# Recognition of a MoaD/ThiS family protein by a helical minibinder

The target is a MoaD/ThiS family protein from Planctomycetia, one of a group of small, ubiquitin-like proteins best known as sulfur carriers.

Target sequence: MINITVEFFGIPRQRTGEAEASVSLGNDQGTLAGLLHQLSRDFIDFGDTCVVDGQLDPLYIANRDGEEFLTDPASTLKDGDRILILSSDAGG

The starting binder has 81 residues: QDFVAFVEEFLSLLEELAENPEEDIRDLYEIAQQTLGEIQAPWPAYASAGEDPEESRKRRKLFRMLARAIDEIEQAILARQ

The site spans a stretch of the target's β-strands, with adjoining loops and a little helix. Its hydrophobic residues include F9, F69, L84 and L86, and its charged ones include E7, R13, D65, E67 and R82. The binder faces it with helices 2 and 3.

Every structure and binding outcome described here is computed, and none is measured. Each variant is built on the running best, initially the starting design, and compared with it.

## 1. A67R/E74D

The A67R/E74D variant is less likely to bind, by the model. In the starting design, binder A67 rests against target F9 and binder E74 against target G10, both from helix 3. The variant cannot be placed reliably, so its contacts are unknown. A long, charged arginine may fit poorly beside the phenyl ring, but the shortened acid at position 74 could also be responsible. The starting design is retained.

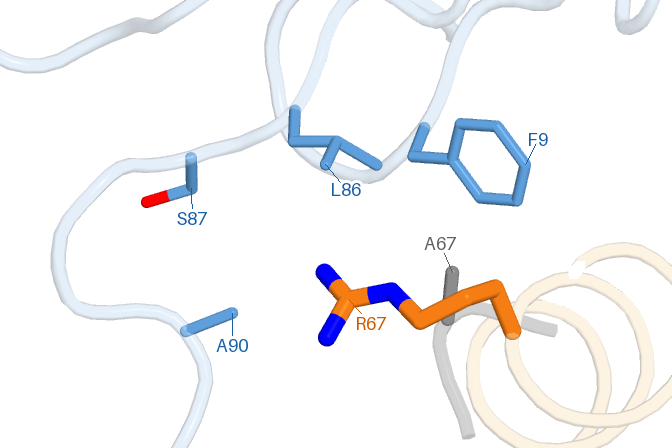
A67R near target F9, L86, S87 and A90, with the old side chain in gray, the new one in orange and target residues in blue. Only one of the repeated predictions is pictured each time, with dashes for its possible hydrogen bonds; some don't hold up in repeat predictions, and the text doesn't count them.

## 2. R60A

R60A leaves the predicted chance of binding about the same. Binder R60, on helix 3, lies along target G66 and E67 and forms a salt bridge with the latter. Alanine cannot make that bridge, which suggests it is dispensable, although the variant's uncertain placement weakens the inference. Arginine stays.

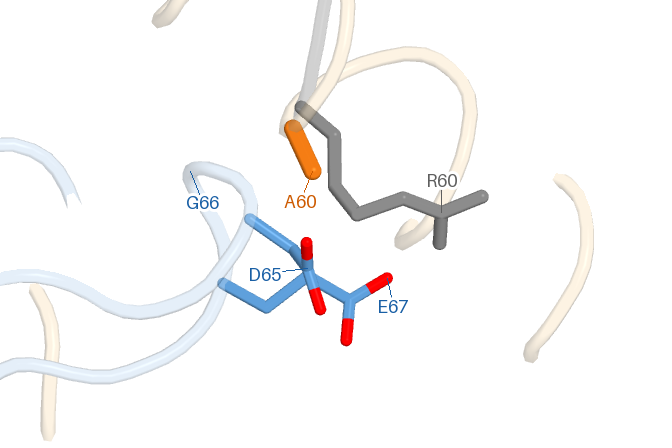
R60A beside target D65, G66 and E67.

## 3. P44N/A67V

With P44N/A67V, the model finds the binder more likely to bind. Binder P44, in helix 2, had no persistent contact with the target. Asparagine there meets target E68 and F69 and hydrogen-bonds to the F69 backbone. On helix 3, valine keeps the contact that alanine made with target F9 and also reaches L86.

Nearby, binder W43 gains a hydrogen bond to the target G66 backbone while leaving E68, and binder R68 loses touch with target F9. An amide suits exposed backbone, and a small branched side chain suits a hydrophobic surface, so either substitution could explain the gain. Both enter the running best.

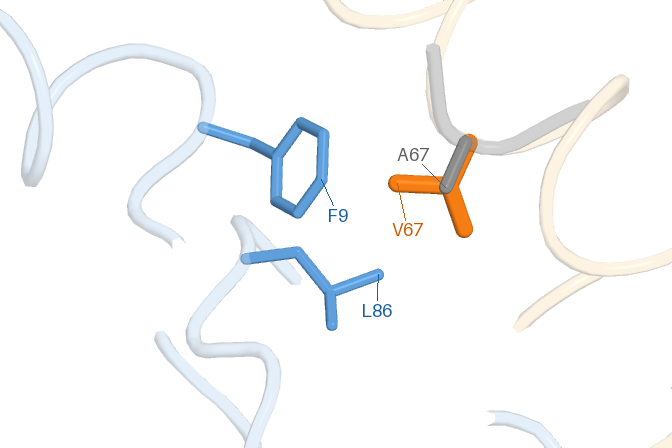
A67V next to target F9 and L86.

## 4. N44L/D71E

N44L/D71E makes binding far less likely in the model. Leucine has no side-chain group to replace the hydrogen bond from binder N44 to the target F69 backbone. Binder D71, on helix 3, touches target F9, hydrogen-bonds to the G10 backbone and pairs with R13; glutamate keeps the charge but carries it farther out. No dependable complex emerges to show which change matters, and neither is kept.

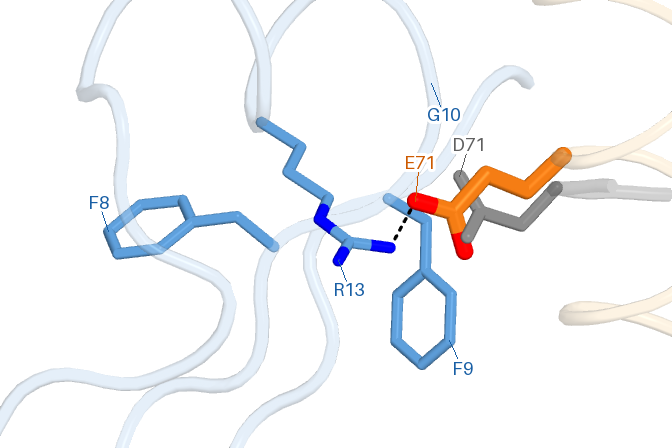
D71E with target F8, F9, G10 and R13.

## 5. Q34M

After Q34M, the binder is about as likely to bind as before, by the model. Position 34 is on helix 2, but neither glutamine nor methionine engages the target consistently. Binder L36 picks up a contact with target F69, to no evident benefit. The added hydrophobic side chain seems to have nothing to cover, and the running best is unchanged.

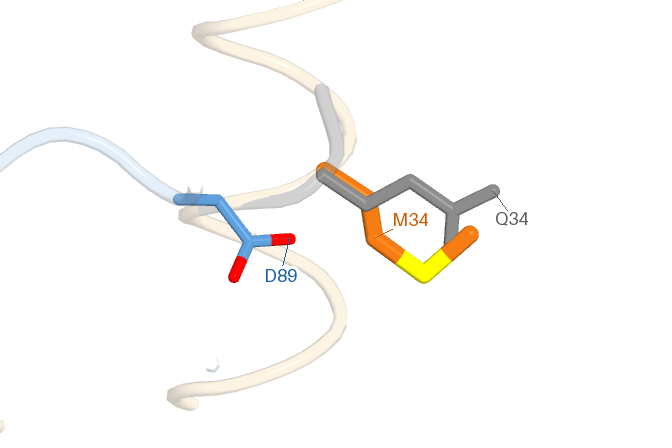
Q34M in the vicinity of target D89.

## 6. Q33L

Q33L gives a design that the model rates more likely to bind. Binder Q33, on helix 2, touched target S87 and hydrogen-bonded to the D89 backbone. Leucine gives up that bond but lies along target S87, S88, D89 and A90, near the end of the chain. Even a polar segment offers nonpolar atoms, and covering them may be worth more than an exposed hydrogen bond.

Elsewhere, binder S56 gains a hydrogen bond and R59 a salt bridge, both with target E67, while binder W43 loses packing against target G66. The benefit may therefore be partly indirect. L33 joins the running best.

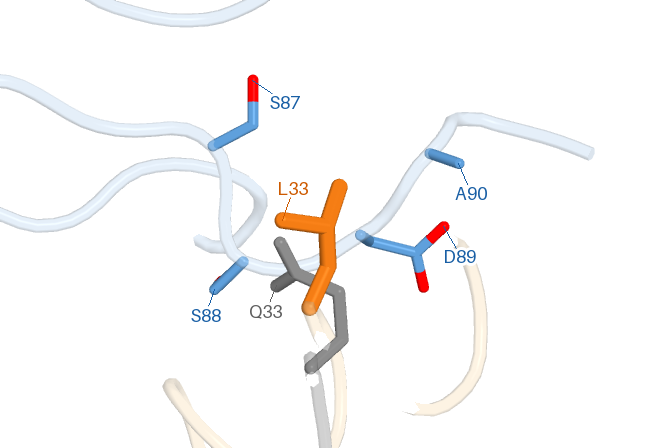
Q33L alongside target S87, S88, D89 and A90.

## 7. N44D/F63I

The double substitution N44D/F63I is much less likely to bind, by the model, which finds no convincing placement for it. Binder F63, on helix 3, had covered target N63, G66, F69 and L84, an area that the smaller, branched isoleucine probably cannot span. Aspartate at binder position 44 loses the amide's ability to donate a hydrogen bond and puts negative charge near target E68. Either could be costly, and both are discarded.

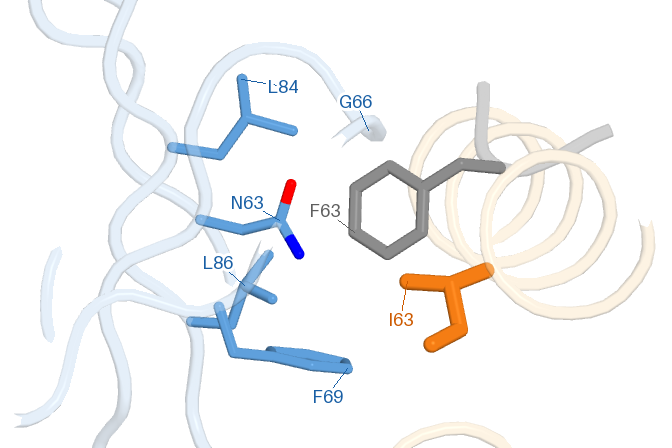
F63I among target N63, G66, F69, L84 and L86.

## 8. W43M

For W43M, the modelled likelihood of binding hardly moves. Binder W43, on helix 2, hydrogen-bonds to the target G66 backbone and leans on F69. Methionine loses the bond but touches target G66, E67 and F69.

The surroundings adjust: binder Y29 gains a hydrogen bond to target S87, binder A47 reaches target E68, and binder L36 moves from target I61 to F69. Binder Q40 also leaves target I61, and binder R59 loses its salt bridge. These gains and losses may roughly cancel. Tryptophan remains in the running best.

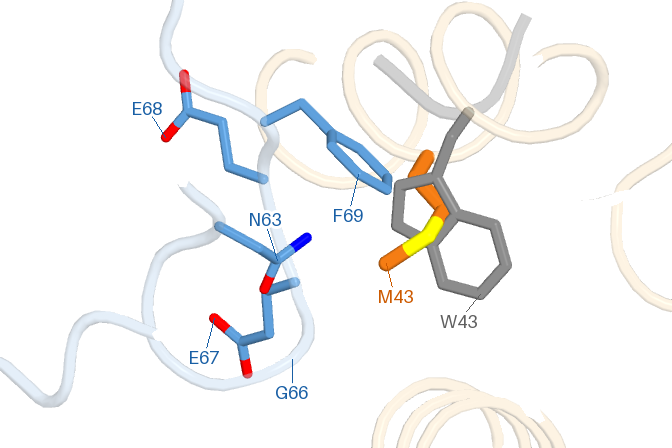
W43M with target N63, G66, E67, E68 and F69.

## 9. A47K/D71W

A47K/D71W is, by the model, about as likely to bind as the running best. Binder A47, on helix 2, only grazes target E67, whereas lysine lies against both E67 and E68, acids that complement its charge. Tryptophan at binder position 71 gives up the contact with target F9 and the salt bridge to R13, which it merely brushes. A gain may offset a loss, or both changes may be minor. Neither is adopted.

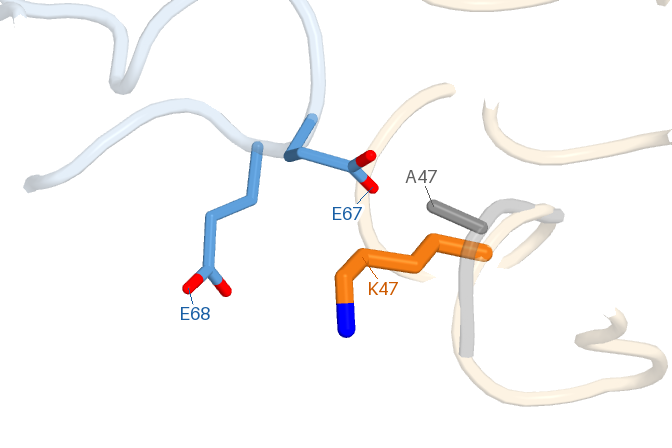
A47K beside target E67 and E68.

## 10. Q34H/L36V

Q34H/L36V lowers the predicted likelihood of binding. Both positions are on helix 2. Binder residue 34 stays marginal, skimming target S88 as glutamine and D89 as histidine. Shortening binder L36 to valine exchanges a contact with target I61 for one with F69.

Binder S56, R59 and R60 lose their hydrogen bond and salt bridges to target E67, although R59 finds its backbone and binder E74 meets target G10. Valine, with its shorter reach and lower helix propensity, is the likelier cause, but it is not tested alone. The pair is dropped.

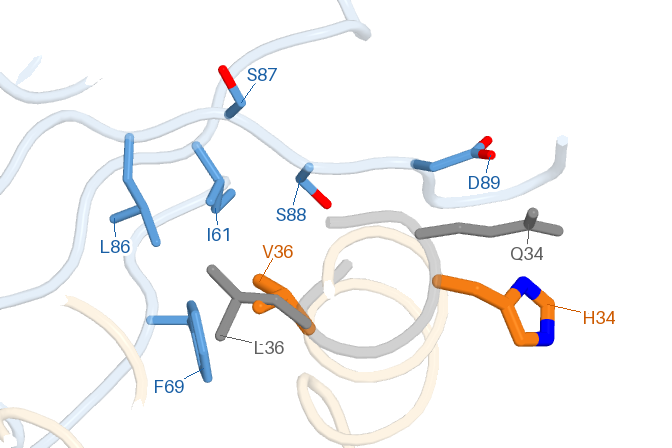
Q34H/L36V with target I61, F69, L86, S87, S88 and D89.

## 11. L33K/R59Y

With L33K/R59Y, binding becomes far less likely by the model. Lysine at binder position 33 still lies along target S87, S88 and D89, and a backbone-to-backbone hydrogen bond forms with D89, but the A90 contact disappears. On helix 3, tyrosine forfeits the salt bridge from binder R59 to target E67 and finds no lasting partner.

Binder S56 also releases target E67, and binder N44 leaves target E68. New contacts from binder W43 to target G66 and binder E74 to target G10 evidently do not compensate. The loss could arise at either position, and the running best keeps L33 and R59.

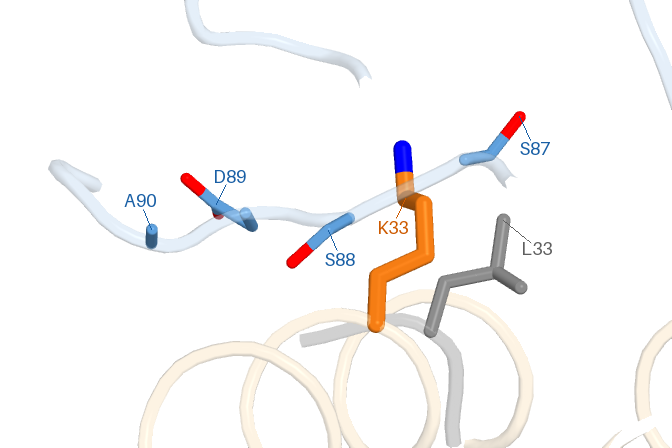
L33K along target S87, S88, D89 and A90.

## 12. R60K

R60K makes no appreciable difference to the modelled prospect of binding. Lysine stays against target G66 and E67 but loses arginine's contact with D65 and its salt bridge to E67. As with R60A, the result suggests that this particular ion pair contributes little. The substitution is not carried forward.

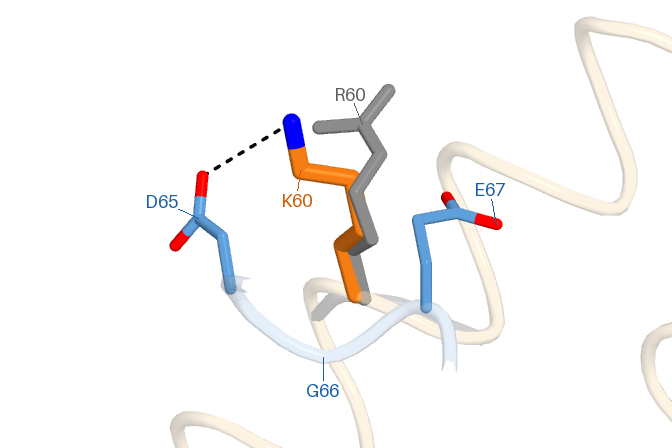
R60K near target D65, G66 and E67.

## 13. F3I

The F3I variant is far more likely to bind, according to the model. Binder position 3 is in helix 1, and neither side chain makes a sustained contact with the target. The changes appear elsewhere: binder I39 meets target F69, binder R59 adds a hydrogen bond to the target E67 backbone, and binder E51 approaches the like charge of E67.

These shifts do not readily explain so large a gain. Isoleucine may alter how the binder's helices fit together, and hence how they present the interface. This variant becomes the running best.

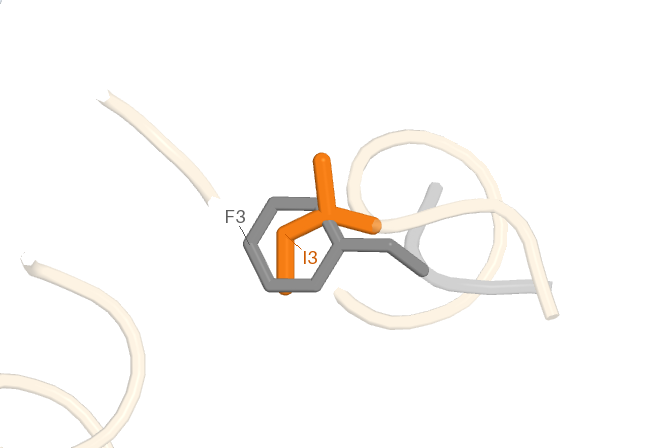
F3I, with no target residue close enough to be drawn.

## 14. Y29F

Y29F leaves the binder less likely to bind in the model. Binder Y29, on helix 2, touches target A90, and phenylalanine does not maintain that contact. The side chains differ only by a hydroxyl, which may provide the necessary reach or suit a partly exposed position. Tyrosine is kept.

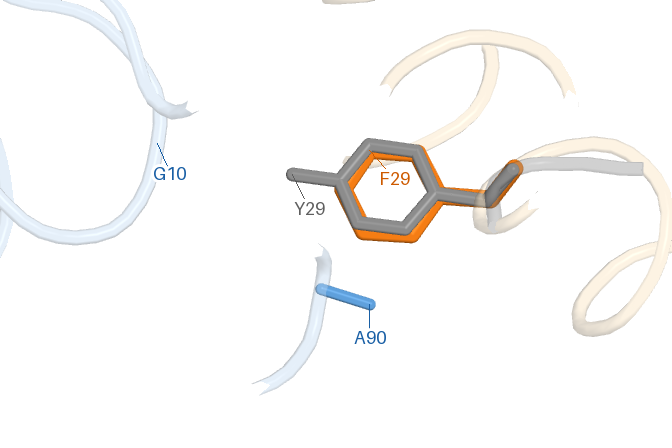
Y29F with target G10 and A90.

## 15. L78I

By the model, L78I neither raises nor lowers the chance of binding noticeably. Binder L78, near the end of helix 3, touched target Q14 in the starting design but has no regular partner in the running best. Isoleucine has none either, which probably explains the indifference. Leucine stays.

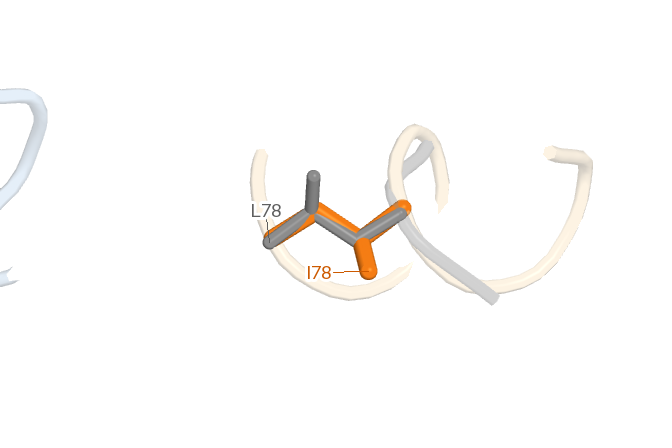
L78I, shown without target residues because none lies near enough.

## 16. S56R

S56R yields much the same predicted likelihood of binding. Binder S56, on helix 3, hydrogen-bonds to target E67; arginine lies against that glutamate and forms a salt bridge. Binder R60 meanwhile loses its own bridge to it. With binder R59 also nearby, another arginine seems only to change which partner the acid takes. The running best stands.

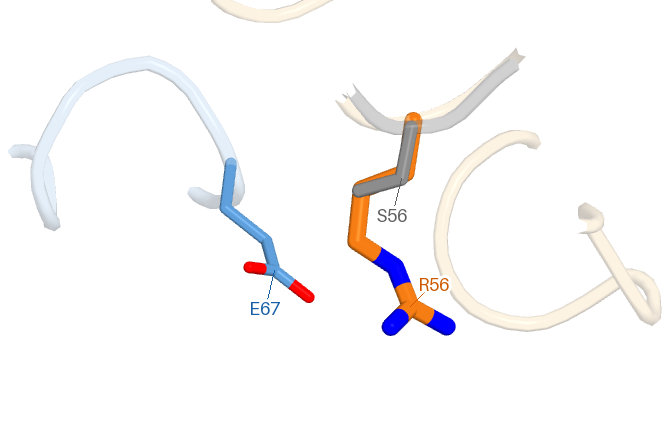
S56R next to target E67.

## 17. W43M

W43M, now made in the design carrying I3, is far less likely to bind, by the model. Methionine touches target E67 and F69 but again loses tryptophan's hydrogen bond to the G66 backbone. Contacts form between binder L36 and target F69, binder A47 and target E68, and binder D71 and the target G10 backbone.

However, the features that arrived with F3I vanish, including binder I39 against target F69 and the bond from binder R59 to the target E67 backbone. Since the same substitution was neutral in variant 8, tryptophan may be needed to support the arrangement that I3 favors. W43 is retained.

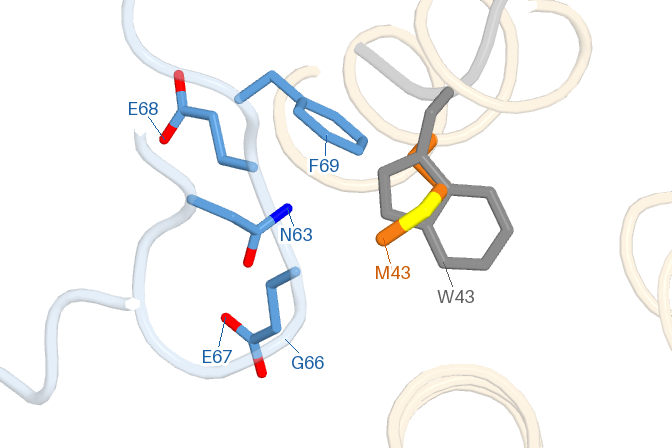
W43M in the I3 background, with target N63, G66, E67, E68 and F69.

## 18. F63H

F63H sharply reduces the modelled likelihood of binding. Binder F63 sits against target N63, G66, F69, L84 and L86, a largely nonpolar surface. Histidine is also flat and aromatic, but smaller and more polar, and burying its nitrogens without partners would be costly. This remains an inference, since the variant's position on the target is unresolved. It is set aside.

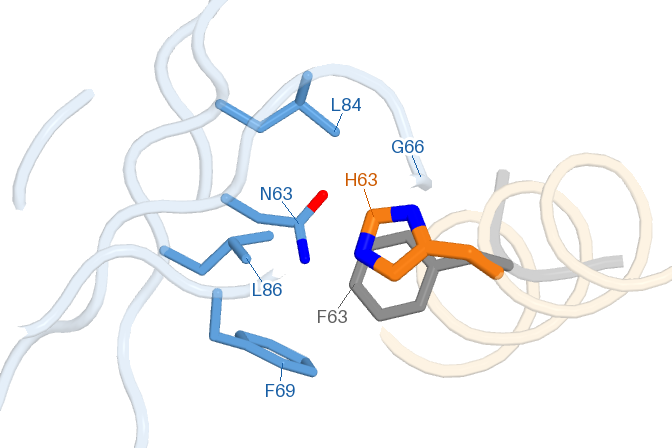
F63H facing target N63, G66, F69, L84 and L86.

## 19. F63W

With F63W, the model judges the binder much less likely to bind. Tryptophan keeps all of phenylalanine's partners and adds target D65, while binder V67 reaches target L84. Binder R59 loses its hydrogen bond to the target E67 backbone, and the like-charge approaches of binder E51 to target E67 and binder R64 to target R82 disappear.

More contacts and less apparent repulsion thus accompany a poorer result, so the contacts alone do not explain it. Taken with the histidine and isoleucine variants, it suggests a site fitted to the size and nonpolar character of a phenyl ring. F63 stays.

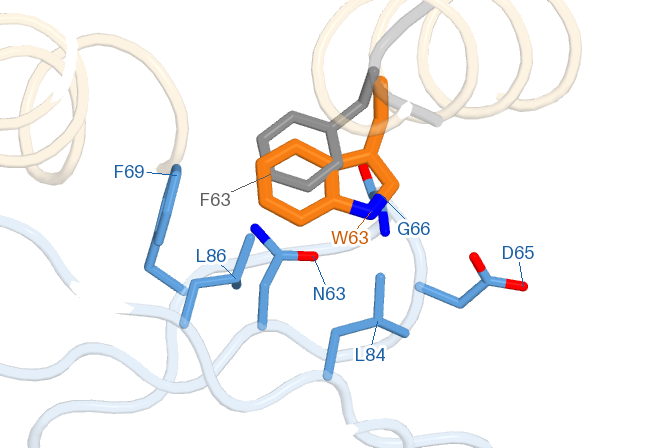
F63W among target N63, D65, G66, F69, L84 and L86.

## What the target wants from a binder

The overall best is variant 13, which differs from the start by F3I/Q33L/P44N/A67V. It is predicted to be far more likely to bind than the starting design, and its interface is modelled with confidence.

Final sequence: QDIVAFVEEFLSLLEELAENPEEDIRDLYEIALQTLGEIQAPWNAYASAGEDPEESRKRRKLFRMLVRAIDEIEQAILARQ

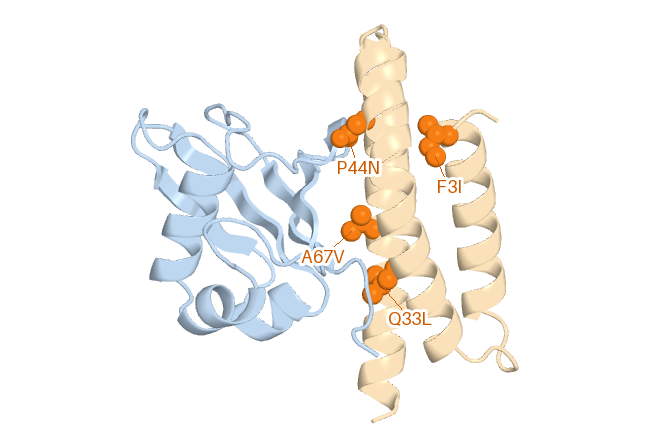
The whole final complex, with the target in pale blue, the binder in pale orange and the side chains that differ from the start as orange spheres.

The predictions favor a closely fitted hydrophobic center. Binder F63 covers target F69, L84 and L86, binder V67 lies against target F9 and L86, and binder L36, I39 and Q40 together cover target I61 and F69. Beside them, binder W43 and N44 hydrogen-bond to the target backbone at G66 and F69. The support for N44, V67 and L36 comes only from paired substitutions. Toward the end of the target chain, the model prefers leucine at binder position 33 and tyrosine at 29. Away from the interface, it strongly prefers isoleucine to phenylalanine at position 3.

The charged rim appears more tolerant. Binder S56, R59 and R60 engage target E67, binder R64 pairs with target E7 and D65, and binder D71 with target R13. Adding or removing a salt bridge at binder position 56 or 60 changes little, although R59 may matter more.

The predictions argue most clearly against a larger or more polar ring at binder position 63, against removing the Y29 hydroxyl, and against methionine at 43 once I3 is present. Less certainly, they disfavor a long, charged side chain at 33 or 67, valine at 36, and loss of the amide at 44.